# Mutating a minibinder against a DUF3859 domain

The binder covers a surface built mostly from β-strands and their connecting loops on the DUF3859 domain-containing protein of Syntrophus gentianae. This surface offers an exposed strand edge and, beside it, a mix of hydrophobic and polar side chains. All structures and mutational effects described here come from computer prediction rather than measurement.

Target sequence: MPGCIRVEAPITIVEGGTFDQIFQWKSGSPAEVVDLTGYSAKMQVRSAVKNAIVLIDVPNATASWEADGDTGVYIFDDSESPATGNWKWRVYVNETDTKGICASHADISGVYDLFLYNADGEAVLQQYGAAYLMAACTRSA

Starting binder, 86 residues: GEARIEIHIRPNGVYIYLTRRNGDDDDDEEEIEITVPASERQAERFERFMERFEDMLDDDDVDEETIREILTAAMTYLQLIKAEDD

Predicted starting complex, target first:
Amino acid sequence: MPGCIRVEAPITIVEGGTFDQIFQWKSGSPAEVVDLTGYSAKMQVRSAVKNAIVLIDVPNATASWEADGDTGVYIFDDSESPATGNWKWRVYVNETDTKGICASHADISGVYDLFLYNADGEAVLQQYGAAYLMAACTRSA
Amino acid sequence: GEARIEIHIRPNGVYIYLTRRNGDDDDDEEEIEITVPASERQAERFERFMERFEDMLDDDDVDEETIREILTAAMTYLQLIKAEDD
């Protein structure tokens, strides 16, 4: 993927639990917070890149990033001063969407990636890596 | 190496900083900050867990594979202790 910055970082998701992490991207010399105005994002988790089945699908979210809400990638600016800008994104996966991801009742050594798209729809950053999916001992329906 | 990790533990969460240099331009850096919200008690437990990696994290010569292994262990532990509190 030409021109896309790639950052490797593993994640762990516990079946039946929530996943809630906040990310910030700084770039340049010196590194400064990247302005994410007009950006969108999505994330998918699979058992392997070539597997057609998406175990967790995390779409772009437009609701408030602070509300208890749906699974989504929430892009937001939490600066105390609008002129400063402190852009971040929150990846939130609620327990409804983590239930049953380990259908064989065994942990899954999977993969994920998250793309940031600028206002023109171009992918500019790919966060990717191993996704460790921890099977729950406690049963869920 | 080109990849570096810093982990800062605070009362409200765990902050992980991943820095790498652009392969084509040594002056440009990319940094990703990861914040995992955590209670003060969870942060204290995480701090004790991370003590086992302290020497490796202080070593400027640590390779990228070791960084990934430490980060994997840290993220897994953190998610497991958060799940215990559910």

The binder's third strand pairs with target residues I22 to K26, while its second helix lies across target E8, P10, T12 and V14. Each round mutates the parent sequence, the best design so far, and is compared with it. All mutations are in the binder.

## Round 1: V36→R and L71→G

V36, in the third strand, rests against target Q21, and L71, in the second helix, against target P10.

Predicted binding is much weaker, and no reliable complex emerges. Glycine removes a hydrophobic contact and tends to destabilize helices, while arginine puts a long, charged chain in a compact site. Either could be responsible.

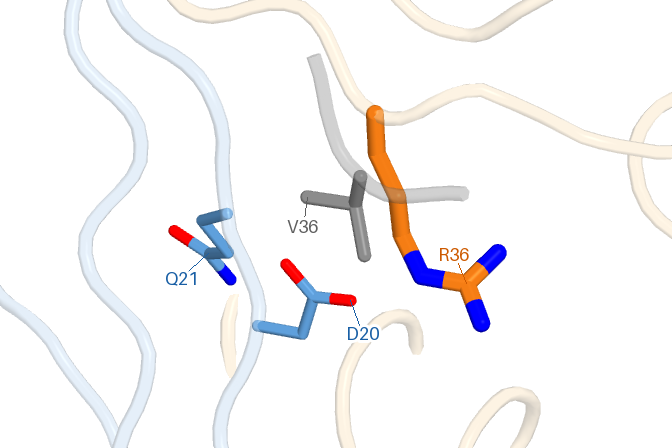
V36→R near target D20 and Q21, with the old side chain gray, the new one orange and target residues blue. Only one of the repeated predictions is pictured each time, with dashes for its possible hydrogen bonds; only those that persist from model to model count as bonds in the text.

## Round 2: L18→R, T35→M, R68→Y and T72→W

L18, in the second strand, grazes target E8 and A9, and T35 makes a backbone hydrogen bond with target I22. On the helix, R68 forms a salt bridge with target E8, and T72 contacts target P10 and Y132.

The variant has far weaker predicted binding and no dependable placement. Tyrosine cannot keep the salt bridge, and tryptophan may crowd the helix off the surface.

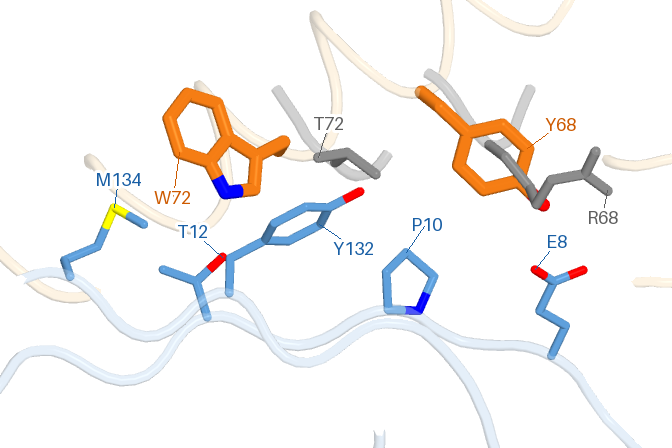
T72→W and R68→Y with target E8, P10, T12, Y132 and M134.

## Round 3: E31→Q, T72→N, T76→V and A83→T

E31 lies against target K26 and pairs with its backbone. Along the helix, T72 touches target P10 and Y132, T76 hydrogen-bonds to target T12, and A83 meets target V14.

Predicted binding weakens. Q31 keeps only the backbone pairing, N72 adds a hydrogen bond to target Y132, and T83 still meets target V14. V76 touches target T12, Y132 and M134 but has no hydroxyl for hydrogen bonding. That loss may contribute, as may the lost contact between binder P37 and target D20.

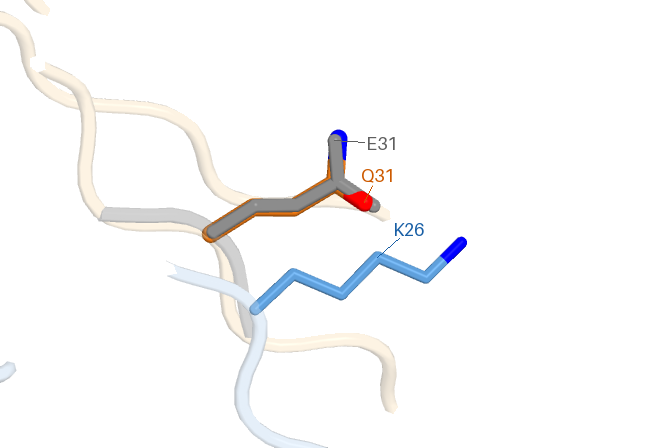
E31→Q beside target K26.

## Round 4: R20→H, D28→E, I32→K and I34→M

R20, in the second strand, hydrogen-bonds to the backbone of target R6, and loop residue D28 brushes target S29. In the pairing strand, I32 contacts target V7 and W25, and I34 contacts target Q21 and F23.

Predicted binding is much weaker, with no credible pose. Lysine at 32 is a plausible cause, since burying a charge among hydrophobic side chains is costly.

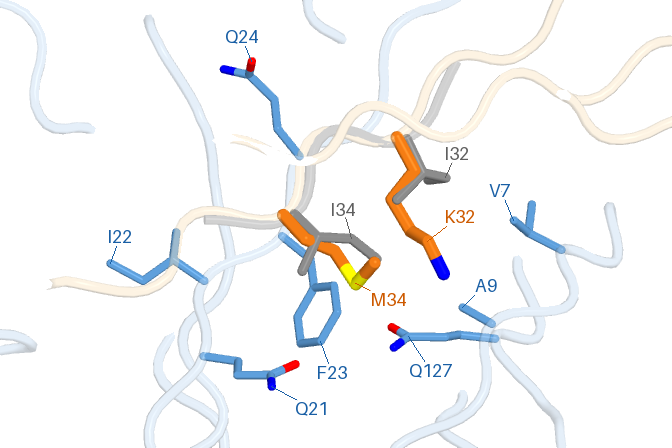
I32→K and I34→M near target V7, A9, Q21, F23 and Q127.

## Round 5: L18→Y, D27→Q, L71→W and A83→I

L18 only skims target E8 and A9, while the backbone of loop residue D27 hydrogen-bonds to target S29. L71 covers target P10, and A83 touches target V14.

The result is weaker predicted binding. Y18 reaches target V7, W71 spans target A9 and P10, and I83 adds target G17. However, Q27 loses the hydrogen bond and binder P37 leaves target D20. The larger side chains may shift the fit, though the contacts give no clear explanation.

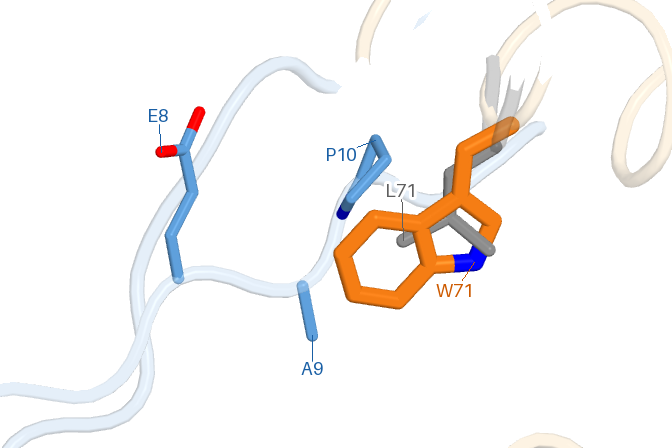
L71→W with target E8, A9 and P10.

## Round 6: E31→A, E33→Y, L71→G and Q79→N

E31 and E33 pair with the backbone at target K26 and Q24, respectively. L71 sits on target P10, and Q79, farther along the helix, on target T12.

Predicted binding falls sharply, leaving the pose uncertain. L71→G is shared with round 1, which casts suspicion on the glycine without isolating its effect.

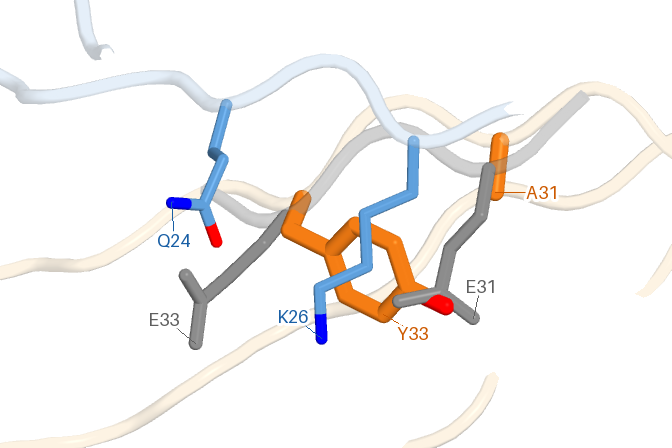
E33→Y and E31→A beside target Q24 and K26.

## Round 7: I32→L and Q79→E

I32 lies against target V7 and W25, and Q79 against target T12.

Predicted binding is stronger, and this variant becomes the parent sequence. L32 contacts target V7, F23, W89 and Q127. E79 stays on target T12 and adds a hydrogen bond to target Q21, while binder E31 gains a salt bridge with target K26. Leucine branches farther from the backbone than isoleucine, which may suit this aromatic patch, but the gain belongs to the pair of mutations.

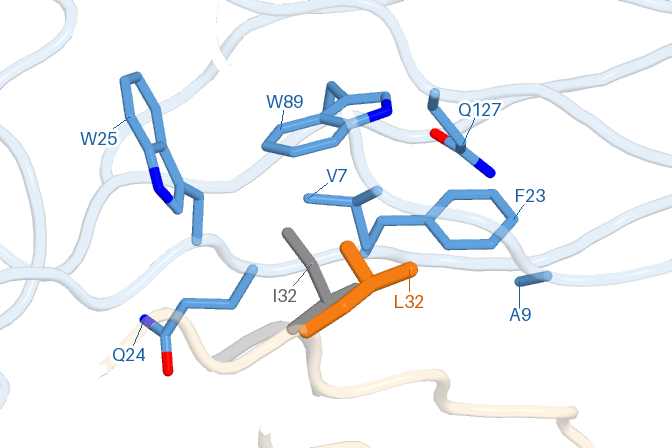
I32→L among target V7, F23, W25, W89 and Q127.

## Round 8: P37→R, D58→R, M75→F and D86→Q

P37 ends the pairing strand against target D20. D58, in the first helix, has no lasting target contact. M75, in the second helix, grazes target T12 and Q21, and terminal D86 grazes target G17 and T18.

Predicted binding strengthens, so all four mutations pass into the parent sequence. R37 forms a salt bridge with target D20, despite lying near the positive target R90, and F75 settles on target P10. R58 makes no steady contact and Q86 only glancing ones. The salt bridge and the aromatic ring against proline are the likeliest contributors.

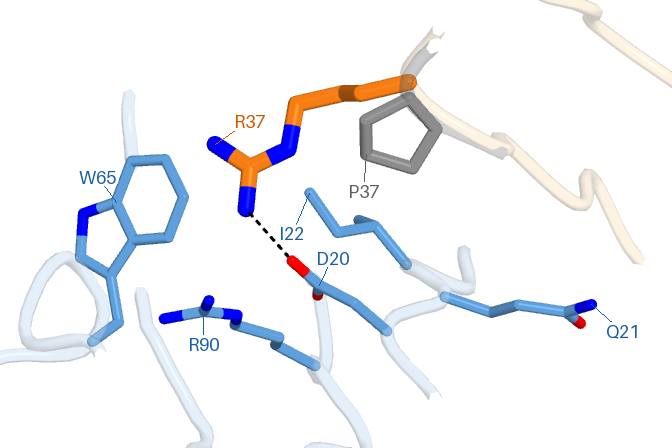
P37→R with target D20, Q21, I22, W65 and R90.

## Round 9: R20→L, E29→D, V36→I and L71→R

In the parent sequence, R20 now hydrogen-bonds to the backbone of target E8. Loop residue E29 pairs with the backbone of target G28, V36 touches target Q21, and L71 touches target P10.

Much weaker binding is predicted, and the binder finds no convincing position. Leucine cannot supply R20's hydrogen bond, and arginine brings charge to a nonpolar contact, so several causes are possible.

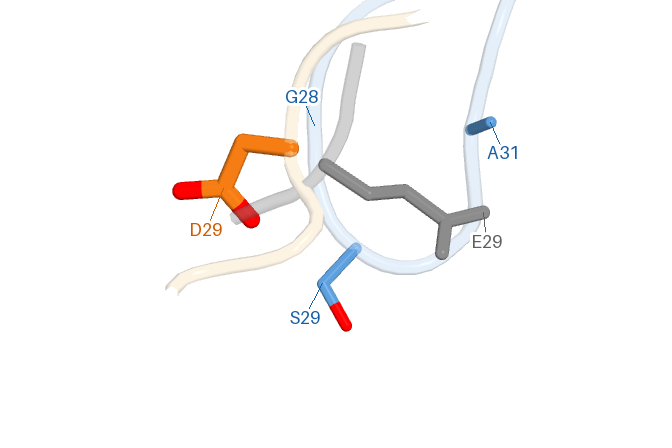
E29→D near target G28, S29 and A31.

## Round 10: D28→T and R37→H

D28 rests on target G28, and R37 forms its salt bridge with target D20.

Predicted binding is far weaker, with no trustworthy pose. Histidine is shorter than arginine and usually neutral, so it probably cannot keep the salt bridge. Threonine may also reshape the loop.

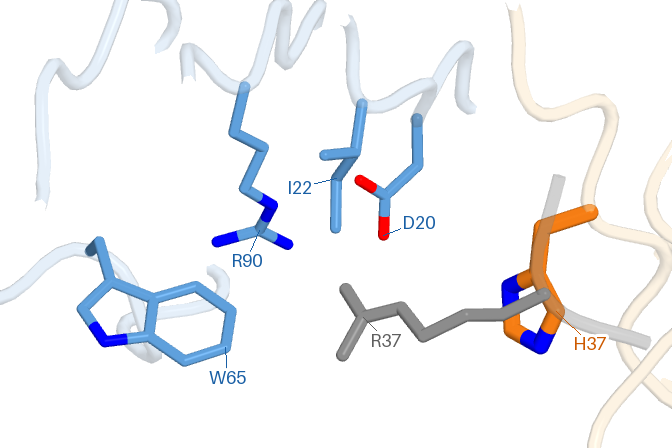
R37→H with target D20, I22, W65 and R90.

## Round 11: E29→D and R68→Q

E29 pairs with the backbone of target G28, and R68 is salt-bridged to target E8.

This pair greatly weakens predicted binding, and no reliable complex forms. Glutamine removes a positive charge where target E8 also lies near binder E64, perhaps leaving their repulsion uncompensated. Aspartate could contribute by altering the loop's preferred shape.

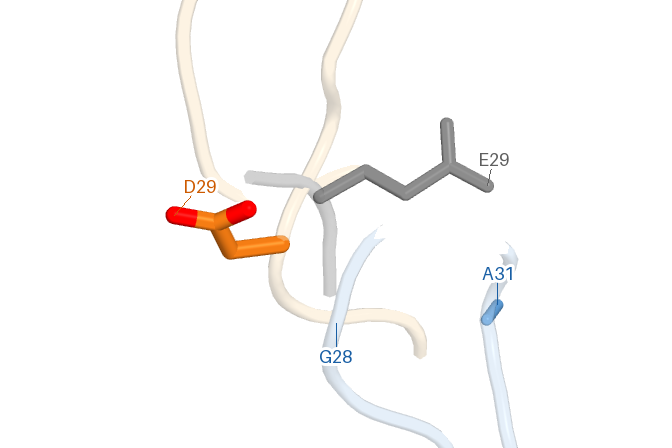
E29→D near target G28 and A31.

## Round 12: R20→Y and L32→Y

R20 bonds to the backbone of target E8, and L32 nestles against target F23 and W89.

Predicted binding becomes much weaker. Y20 has no stable target contact, and Y32 lies against target V7 and W25 instead. Binder D28 and E29 lose their contacts with target G28, suggesting that the bulkier, more polar tyrosine at 32 may displace the neighboring loop.

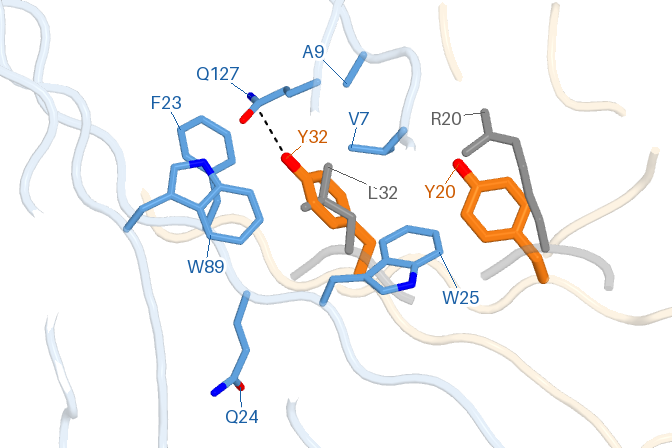
L32→Y and R20→Y near target V7, F23, W25 and W89.

## Round 13: I34→E, R68→H, L71→F and E79→R

I34 contacts target F23. On the helix, R68 pairs with target E8, L71 covers target P10, and E79 touches target T12 and hydrogen-bonds to target Q21.

Far weaker predicted binding follows, without a credible pose. A carboxylate is a poor partner for a phenylalanine face, and histidine probably forfeits the salt bridge, but their effects cannot be separated from the rest.

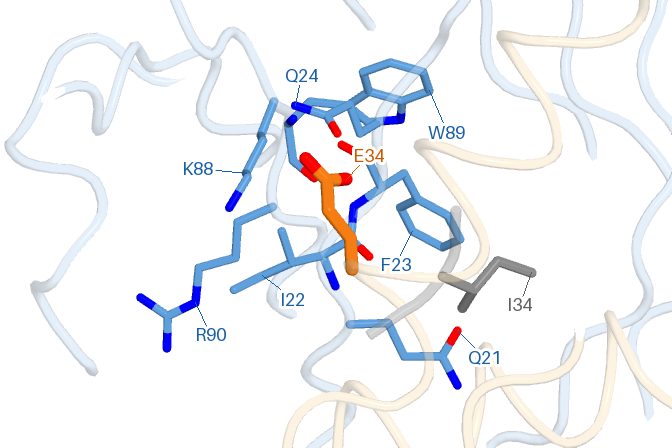
I34→E, overlaid on the parent's pose, near target Q21, F23, K88, W89 and R90.

## Round 14: E29→M, E30→W, E33→Y and I34→M

E29 and E33 pair with the backbone at target G28 and Q24. E30 touches target I5 and S27 and hydrogen-bonds to target W25 and S27, while I34 rests on target F23.

Predicted binding is much weaker, and the placement is unreliable. Tryptophan may be too large for the polar site at 30, and so many changes together could disturb the strand pairing.

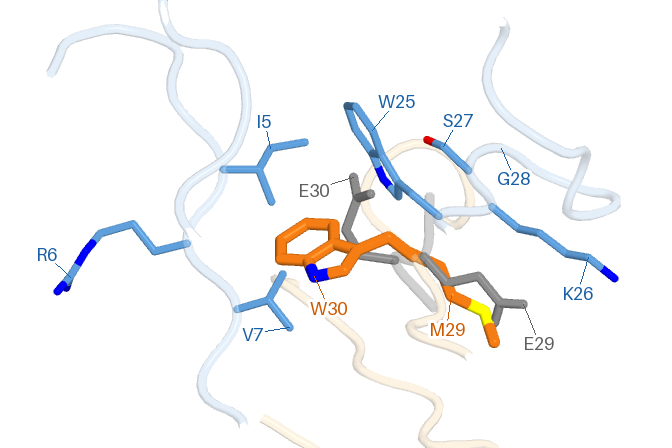
E30→W and E29→M near target I5, W25, K26, S27 and G28.

## Round 15: D27→L and L80→F

D27 brushes target G28 and S29, and L80, on the helix, only just reaches target V14.

Predicted binding is essentially unchanged, and the parent sequence stays. L27 makes no lasting contact, while F80 lies against target V14 and M134. Both positions seem peripheral, and the added hydrophobic contact brings no net gain.

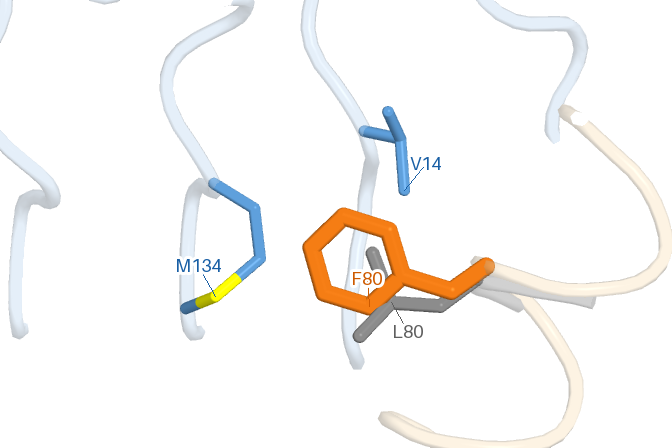
L80→F with target V14 and M134.

## Round 16: E30→Q and E31→A

E30 contacts target I5 and hydrogen-bonds to target W25 and S27. E31 holds target K26 through both backbone pairing and a salt bridge.

Predicted binding stays about the same, so the parent sequence is retained. Q30 preserves the hydrogen bonds, and A31 keeps the backbone pairing without the salt bridge. These hydrogen bonds appear to matter more than either negative charge.

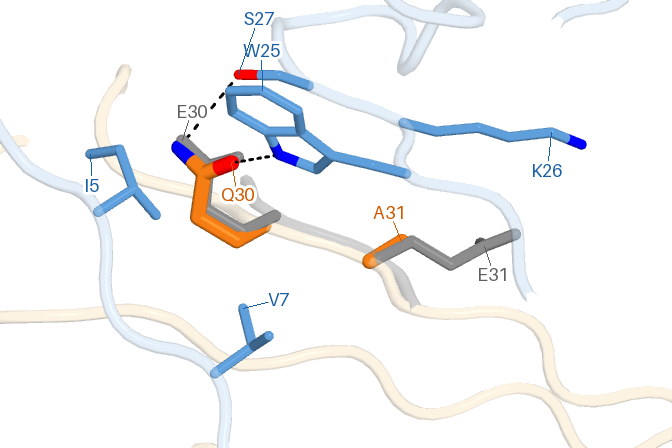
E30→Q and E31→A with target I5, V7, W25, K26 and S27.

## Round 17: R20→Y, D27→M, E29→K and L32→F

R20 bonds to the backbone of target E8, D27 skims target G28 and S29, E29 pairs with target G28, and L32 contacts target F23 and W89.

Predicted binding is weaker. F32 touches target V7, F23, W89 and Q127, and the M27 backbone bonds to target S29. However, Y20 and K29 lose their predecessors' hydrogen bonds, and binder E31 loses its side-chain contacts with target K26. Phenylalanine seems to be accommodated, so the losses at 20 and 29 may matter more.

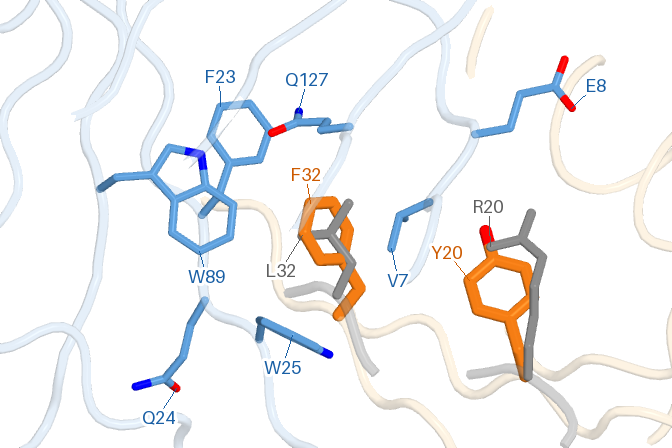
L32→F and R20→Y near target V7, E8, F23, W89 and Q127.

## The resulting design

The best design is the round 8 sequence, carrying I32→L, P37→R, D58→R, M75→F, Q79→E and D86→Q. Its interface is modelled with confidence, and its predicted binding is much stronger than that of the starting binder.

Final binder: GEARIEIHIRPNGVYIYLTRRNGDDDDDEEELEITVRASERQAERFERFMERFEDMLRDDDVDEETIREILTAAFTYLELIKAEDQ

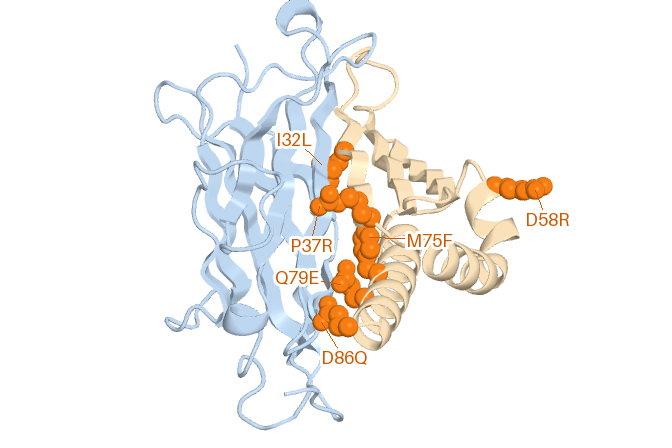
The final complex, with the target pale blue, the binder pale orange and side chains that differ from the start as orange spheres.

## What this target wants from a binder

Because mutations came in groups, preferences at single positions are inferences. The predictions favor a binder strand whose backbone, from 29 to 35, pairs with target G28, K26, Q24 and I22. Along it, they favor glutamate or glutamine at 30 for target W25 and S27, leucine at 32 and isoleucine at 34 against the aromatic patch at target F23, and valine at 36 against target Q21.

On the helix, they favor L71 and F75 around target P10, a compact T72 against target Y132, and hydrogen bonds from T76 to target T12 and from E79 to target Q21. Arginines are favored at 37 and 68, opposite target D20 and E8, and at 20, facing the target backbone.

Binder positions 27, 31 and 80 appear more tolerant. The predictions argue against charge at 32 or 34, tyrosine at 32, and replacing R20, E29, R37, R68 or L71. They also give no reason to add bulk merely to touch more of the target.